# Designing a minibinder against ATP synthase subunit delta

The target, ATP synthase subunit delta from Exiguobacterium sp.: MNASLAKRYAKALFDLAREQGTLDQVEAEVRLLDEVLHATPELMDLLTNPAVSDSELAQLLKDSFGDMTAIVVNTLLVMVENDRAAEVRALPRYVRELINDYRGIAEGIVTSAYPLSATDLKDVELVFGQKLGKTLQLKNVVDEEVIGGLRVQVGYTTYDDTIETKLTRLERELLNA

The starting design, a helical minibinder of 63 residues: MLEELYKEFEKAYEKLSEKAKKKLEEEKKSVLKRVEEVVEEGEYELAEDILQIRIGNFRMASQ

The site lies on two helical stretches of the target, from Arg8 to Gln20 and from Ala70 to Asn82. It mixes nonpolar residues, such as Ala12, Leu16, Ile71 and Val78, with charged and polar ones, such as Arg8, Asp15, Glu19 and Asn74.

All the structures and binding outcomes described here are computed, and none has been measured. Each mutant is made from, and compared with, the working design, meaning the best one so far. At first that is the starting design, which the model cannot place on the target with confidence.

1. Q: What does A20N do, putting an amide in place of a methyl group in the binder's second helix? A: Predicted binding is essentially unchanged. The starting design has no dependable pose for comparison, and the new Asn20 finds no lasting partner on the target. Ala20 stays.

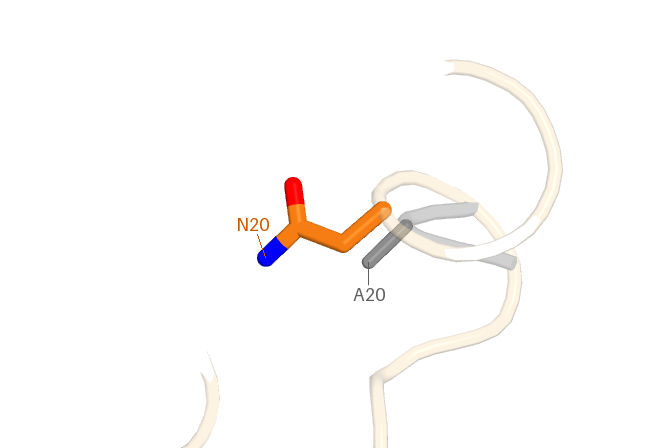
A20N, with the old side chain gray and the new one orange; target residues, blue in these close-ups, are too distant to appear here. The close-ups each come from a single predicted structure, whose polar contacts are dashed; the text follows the consensus of the predictions, so the two can differ.

2. Q: And E14N, which removes a negative charge from the binder's first helix? A: Predicted affinity stays about level. Asn14 makes no consistent contact with the target, which suggests that this position lies outside the interface. The change is dropped.

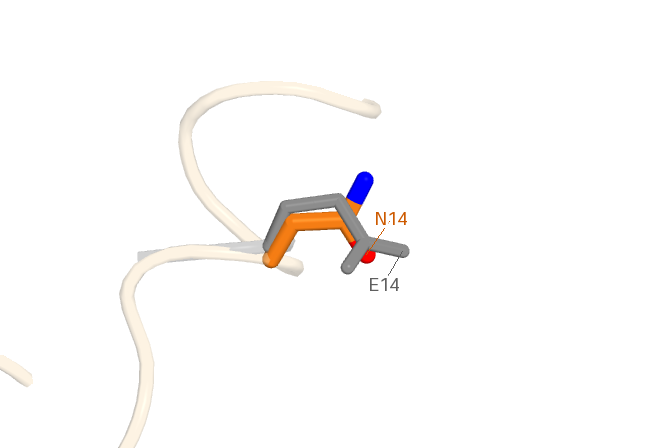
E14N, with no target residue near enough to be drawn.

3. Q: In the binder's third helix, how does Q52M fare? A: This mutant is a poorer predicted binder. Methionine has roughly the reach of glutamine but lacks its hydrogen-bonding amide. Neither version is placed reliably, so contacts cannot explain the loss. Gln52 remains.

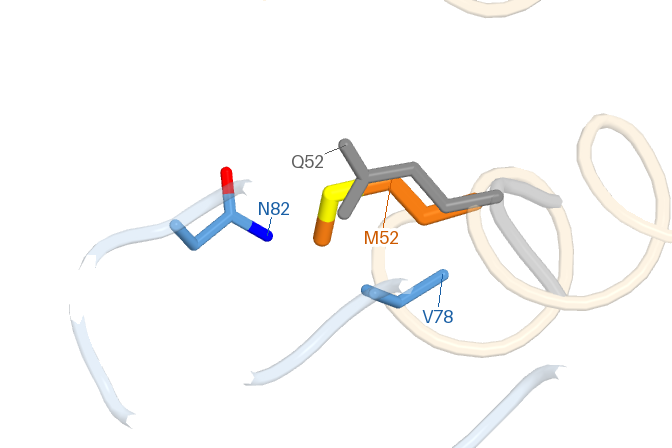
Q52M, beside target Val78 and Asn82.

4. Q: D49E lengthens an acidic side chain on the third helix by one carbon. Does that matter? A: Predicted binding is slightly improved. A defined pose now emerges, in which binder Glu49 rests against target Arg8 and Tyr9, forming a salt bridge with the first and a hydrogen bond with the second. The added length plausibly brings the carboxylate within reach of both. D49E enters the working design.

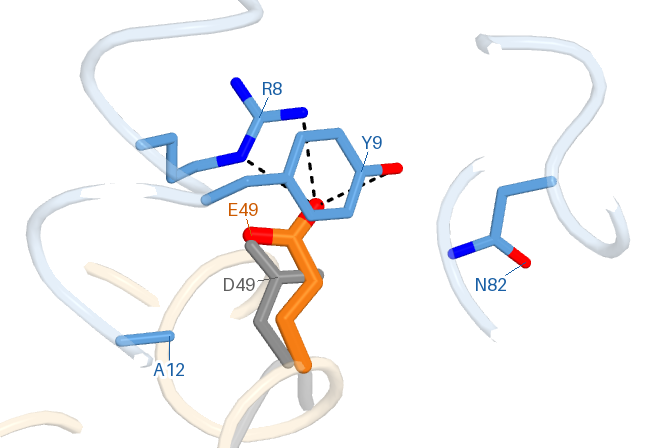
D49E, with target Arg8, Tyr9, Ala12 and Asn82.

5. Q: What follows when S30R puts a long, positive side chain on the second helix? A: The mutant is about as likely to bind, by the model. Binder Ser30 lies against target Glu19, so arginine might seem a natural partner for that acid. Yet the pose becomes uncertain, and no salt bridge can be claimed. Ser30 is kept.

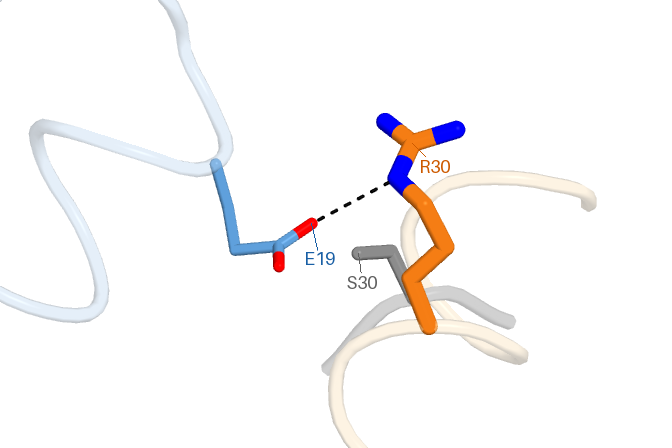
S30R, near target Glu19.

6. Q: G56H gives a third-helix glycine an imidazole side chain. What is the effect? A: Predicted affinity decreases. Binder Gly56 only grazes target Asn74, and with histidine the model no longer settles on a pose. The helix may pass too close to the target here to leave room for a ring. Gly56 stays.

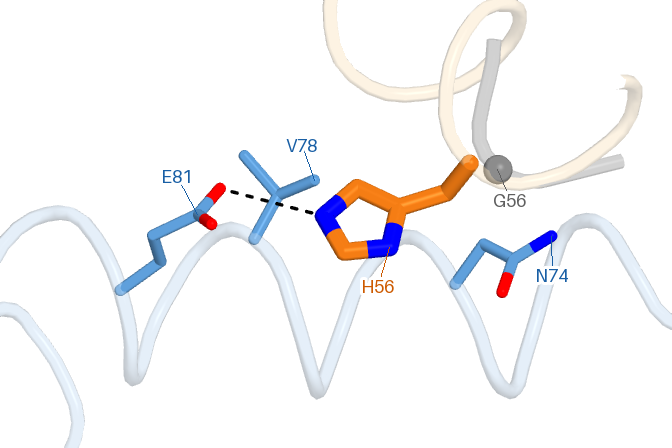
G56H, with target Asn74, Val78 and Glu81.

7. Q: One residue along, what comes of N57Q, the same amide on a longer stem? A: Predicted binding is reduced. Binder Asn57 sits against target Ala70 and Ile71 and hydrogen-bonds to Asn74, whereas the glutamine mutant has no reliable placement. Since the functional group is the same, the extra length is the likely difficulty.

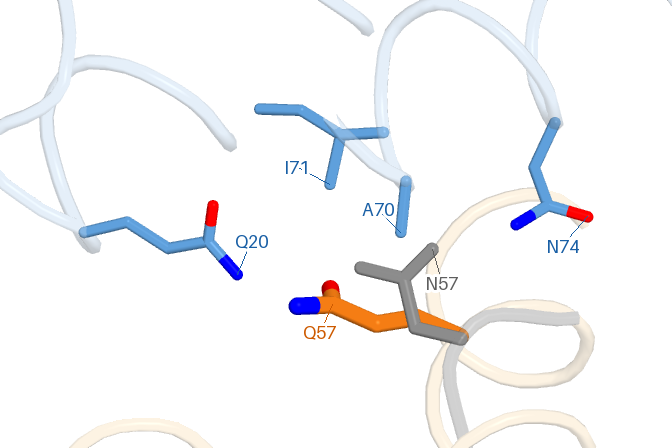
N57Q, with target Gln20, Ala70, Ile71 and Asn74.

8. Q: With Asn57 still in the working design, how does the aromatic change N57F compare? A: It is less likely to bind, by the model. Phenylalanine could in principle suit the nonpolar target residues Ala70 and Ile71, but the defined pose disappears. The ring cannot reproduce the hydrogen bond to target Asn74 and, like glutamine, may simply be too large. It is set aside.

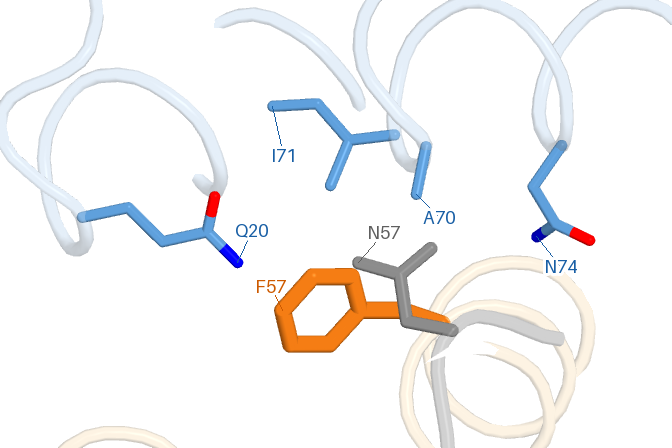
N57F, with target Gln20, Ala70, Ile71 and Asn74.

9. Q: I50V trims one carbon from a nonpolar residue of the third helix. What happens? A: The result is a poorer predicted binder. Binder Ile50 nestles against target Ala12 and Leu16, and with valine the placement becomes doubtful. The full length of isoleucine seems necessary to cover this patch, and Ile50 is retained.

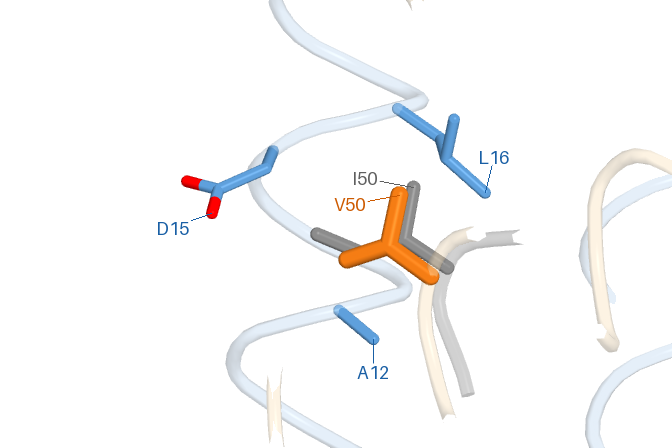
I50V, beside target Ala12, Asp15 and Leu16.

10. Q: What does R54Q do, exchanging a positive charge on the third helix for a neutral amide? A: Predicted affinity increases greatly. Binder Arg54 forms a salt bridge with target Glu19, which Gln54 gives up to lie against Leu16. On the second helix, binder Val31 shifts from target Glu19 to Leu16, and binder Glu27 no longer sits near the like charge of Glu19. Better coverage of the leucine and less repulsion may together outweigh the lost ion pair. R54Q joins D49E in the working design.

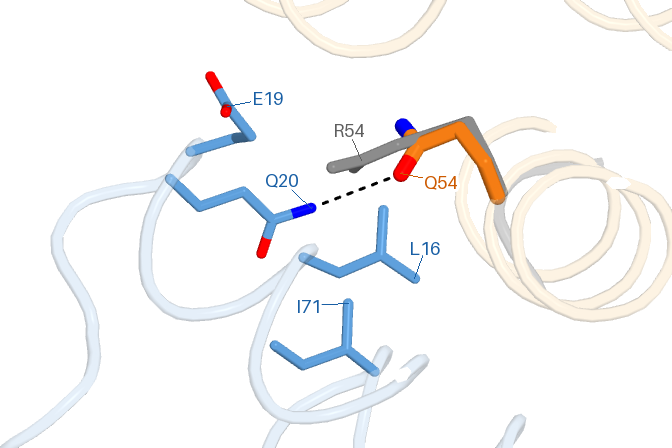
R54Q, with target Leu16, Glu19, Gln20 and Ile71.

11. Q: How does E45D, a shorter acid early in the third helix, perform? A: Predicted binding is about the same. Binder Glu45 forms a salt bridge with target Arg8, while Asp45 merely touches it. Elsewhere, binder Arg34 meets target Glu19 and binder Ile53 meets target Ala12, but binder Glu37 approaches the like-charged Glu19 and binder Met60 leaves target Val73. These gains and losses may cancel. Glu45 stays.

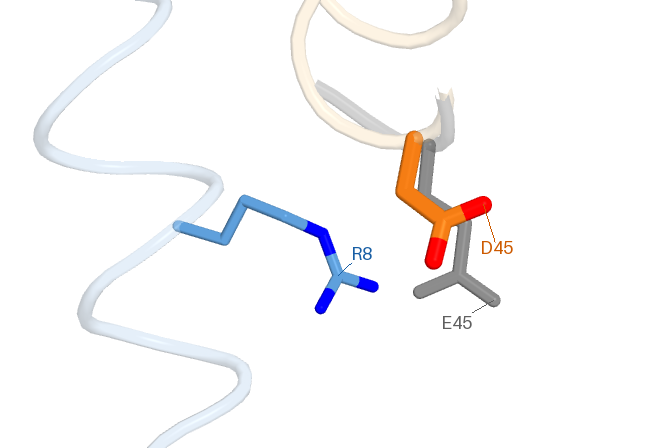
E45D, beside target Arg8.

12. Q: Q52S replaces a third-helix amide with a small hydroxyl side chain. What is the outcome? A: Predicted binding is probably reduced, though this is not certain. Both binder residues touch target Val78, but only glutamine hydrogen-bonds to target Asn82. A preference for a long polar side chain would fit both this result and that of Q52M. Gln52 is kept.

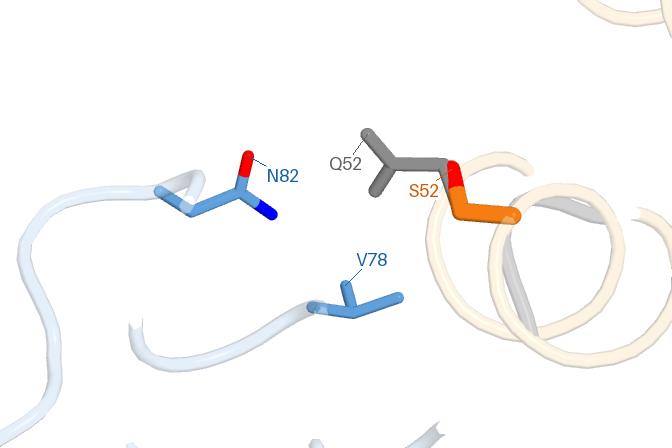
Q52S, with target Val78 and Asn82.

13. Q: What about I50K, which puts a flexible, charged side chain in place of isoleucine? A: Predicted affinity decreases. Binder Lys50 still touches target Ala12 and Leu16, and even adds salt bridges to Asp15 and Glu19, while binder Arg34 loses its packing against Asp15. Ion pairs must repay the cost of taking charges out of water, and these may not make up for the snug nonpolar fit of Ile50, which remains.

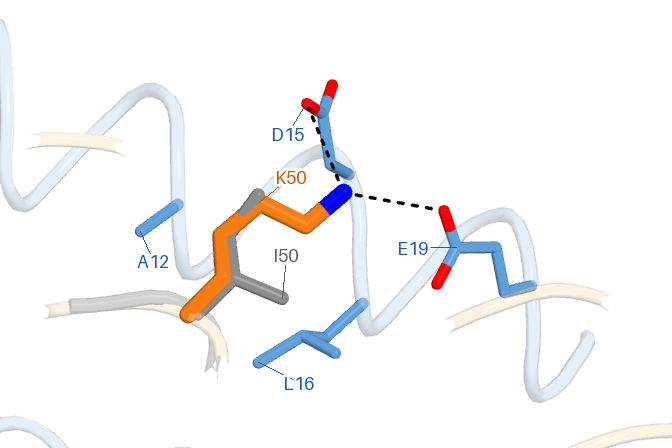
I50K, with target Ala12, Asp15, Leu16 and Glu19.

14. Q: N57V brings a branched, nonpolar residue to the third helix. How does it fare? A: It is a slightly better predicted binder. Val57 keeps the contact with target Ala70 and Ile71, though it forfeits asparagine's hydrogen bonds to Asn74 and the Ile71 backbone. Binder Arg34 also gains contact with target Glu19, and binder Met60 leaves target Val73. Taken with glutamine and phenylalanine, this suggests that compactness matters more here than hydrogen bonding. N57V is carried forward.

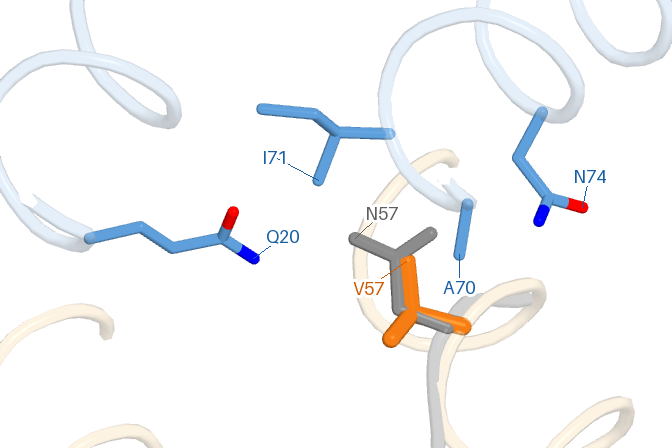
N57V, with target Gln20, Ala70, Ile71 and Asn74.

15. Q: In the middle of the third helix, what does I53T do? A: Predicted binding is sharply reduced. Binder Ile53 spans both stretches of the site, touching target Leu16, Ile71, Asn74, Thr75 and Val78. With threonine, the model finds no convincing pose. A hydroxyl is presumably costly to bury in these largely nonpolar surroundings. Ile53 stays.

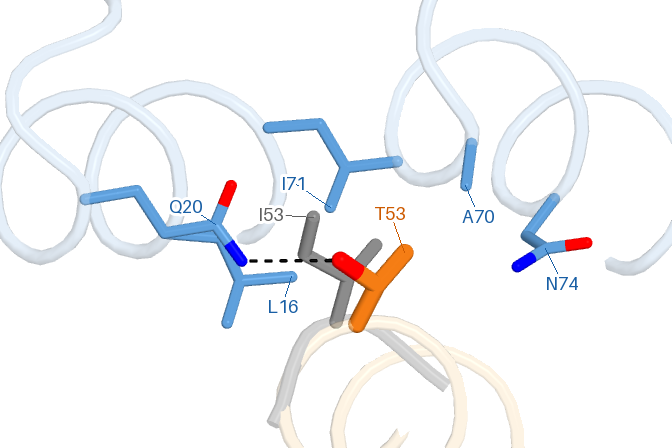
I53T, with the old binder laid onto the new pose and target Leu16, Gln20, Ala70, Ile71 and Asn74 drawn.

16. Q: Valine has nearly the shape of threonine, with a methyl in place of the hydroxyl. What does I53V give? A: Predicted affinity is practically unchanged. Val53 touches the same target residues as isoleucine. Around it, binder Ile50 gains target Asp15 and binder Met60 gains target Val73 and Asn74, while binder Ser30 loses its hydrogen bond to target Glu19 and binder Arg34 moves away from target Arg18. The comparison points to polarity, more than size, as threonine's problem. With no clear gain, the working design keeps Ile53.

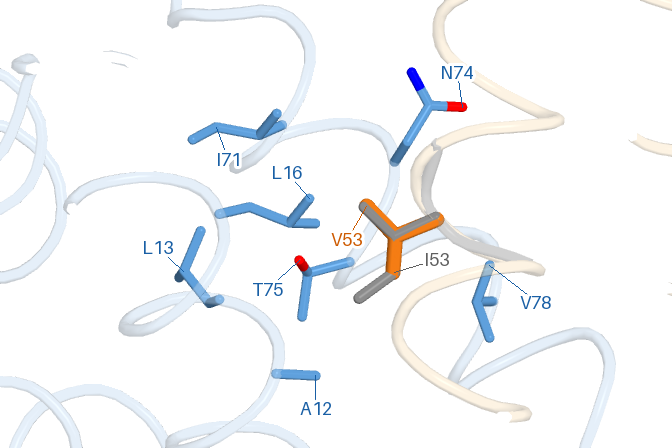
I53V, among target Ala12, Leu13, Leu16, Ile71, Asn74, Thr75 and Val78.

17. Q: Q54L makes the neighbouring binder position nonpolar. What is the result? A: The mutant is far less likely to bind, by the model. Gln54 now only brushes target Leu16, whereas Leu54 sits against it, and binder Val31 replaces Arg34 in packing against target Glu19. These contacts do not explain so large a loss, although Val31 also touches Glu19 in the less favored Arg54 version. Gln54 is retained.

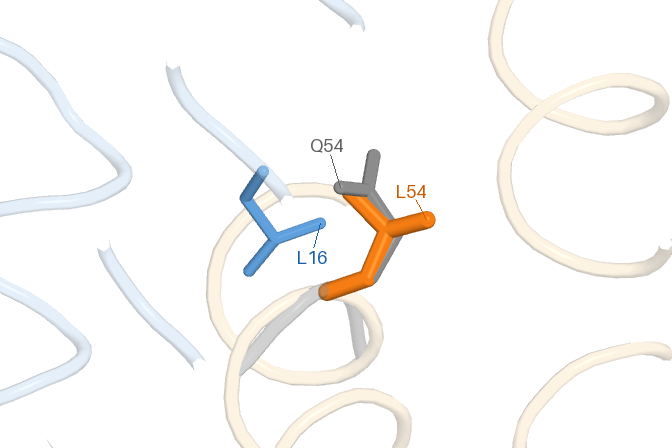
Q54L, beside target Leu16.

18. Q: How does E45D behave now that the working design carries Val57? A: Predicted binding is again about unchanged. Asp45 stays against target Arg8 without the salt bridge, binder Met60 regains target Val73, and binder Ser30 loses its hydrogen bond to target Glu19. The bridge appears dispensable in both settings, perhaps because binder Glu49 also pairs with Arg8. The change is not adopted.

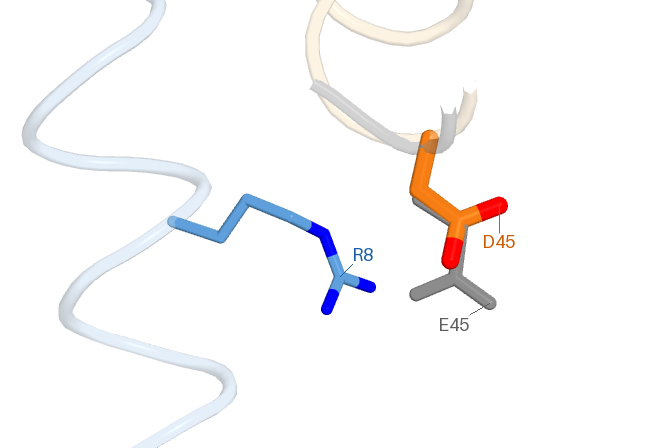
E45D, shown with target Arg8.

19. Q: What happens when I53Y places a phenol ring in the middle of the third helix? A: Predicted affinity decreases steeply. Isoleucine's contacts with target Leu16, Ile71, Asn74, Thr75 and Val78 give way to a pose that cannot be trusted. Tyrosine adds both bulk and a hydroxyl, and either could upset a space that accepts isoleucine and valine. Ile53 remains.

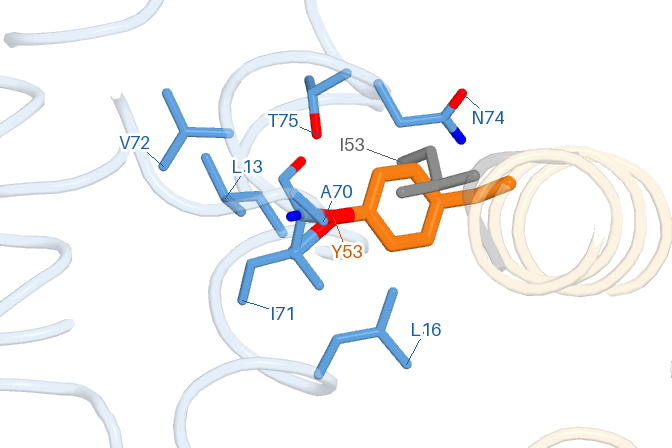
I53Y, with target Leu13, Leu16, Ala70, Ile71, Val72, Asn74 and Thr75.

The best design overall is D49E+R54Q+N57V, a far better predicted binder than the start, with a confidently modelled interface: MLEELYKEFEKAYEKLSEKAKKKLEEEKKSVLKRVEEVVEEGEYELAEEILQIQIGVFRMASQ

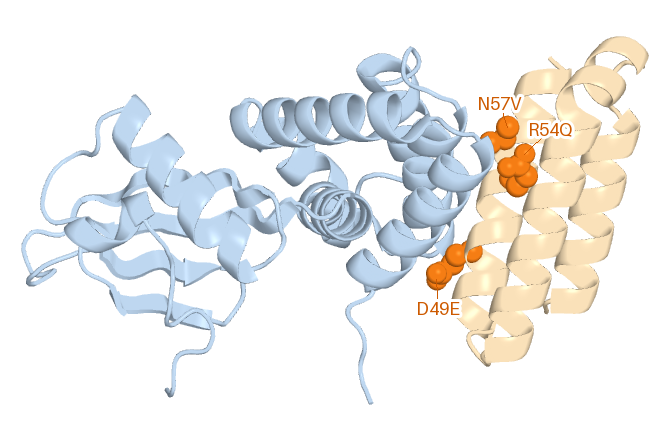
The final complex, with the target pale blue, the binder pale orange and the side chains that differ from the start as orange spheres.

What, then, does this target want from a binder? The predictions favor a nonpolar centre carried by the third helix. Binder position 53 needs a branched aliphatic residue, isoleucine or valine, against target Leu16, Ile71 and Val78. Position 50 does best with isoleucine over target Ala12 and Leu16. Position 57 suits a compact residue beside target Ala70 and Ile71, with valine slightly ahead of asparagine, and position 56 prefers glycine to histidine.

Around that centre, the predictions favor polar residues of the right reach: binder Glu49 for target Arg8 and Tyr9, and probably binder Gln52 for target Asn82. Glutamine at position 54 gives the largest predicted gain and is far ahead of both arginine and leucine, while either acid serves at 45. The second helix adds contacts, including binder Val31 with target Leu16 and binder Arg34 with target Asp15, though no mutant tests those two directly.

The predictions argue against threonine or tyrosine at binder position 53, added bulk at 56 or 57, and valine or lysine at 50. They also caution against choosing a residue for its salt bridges alone: Lys50 and Arg54 both pair with target Glu19, yet each makes a poorer predicted binder than the neutral residue in the final design.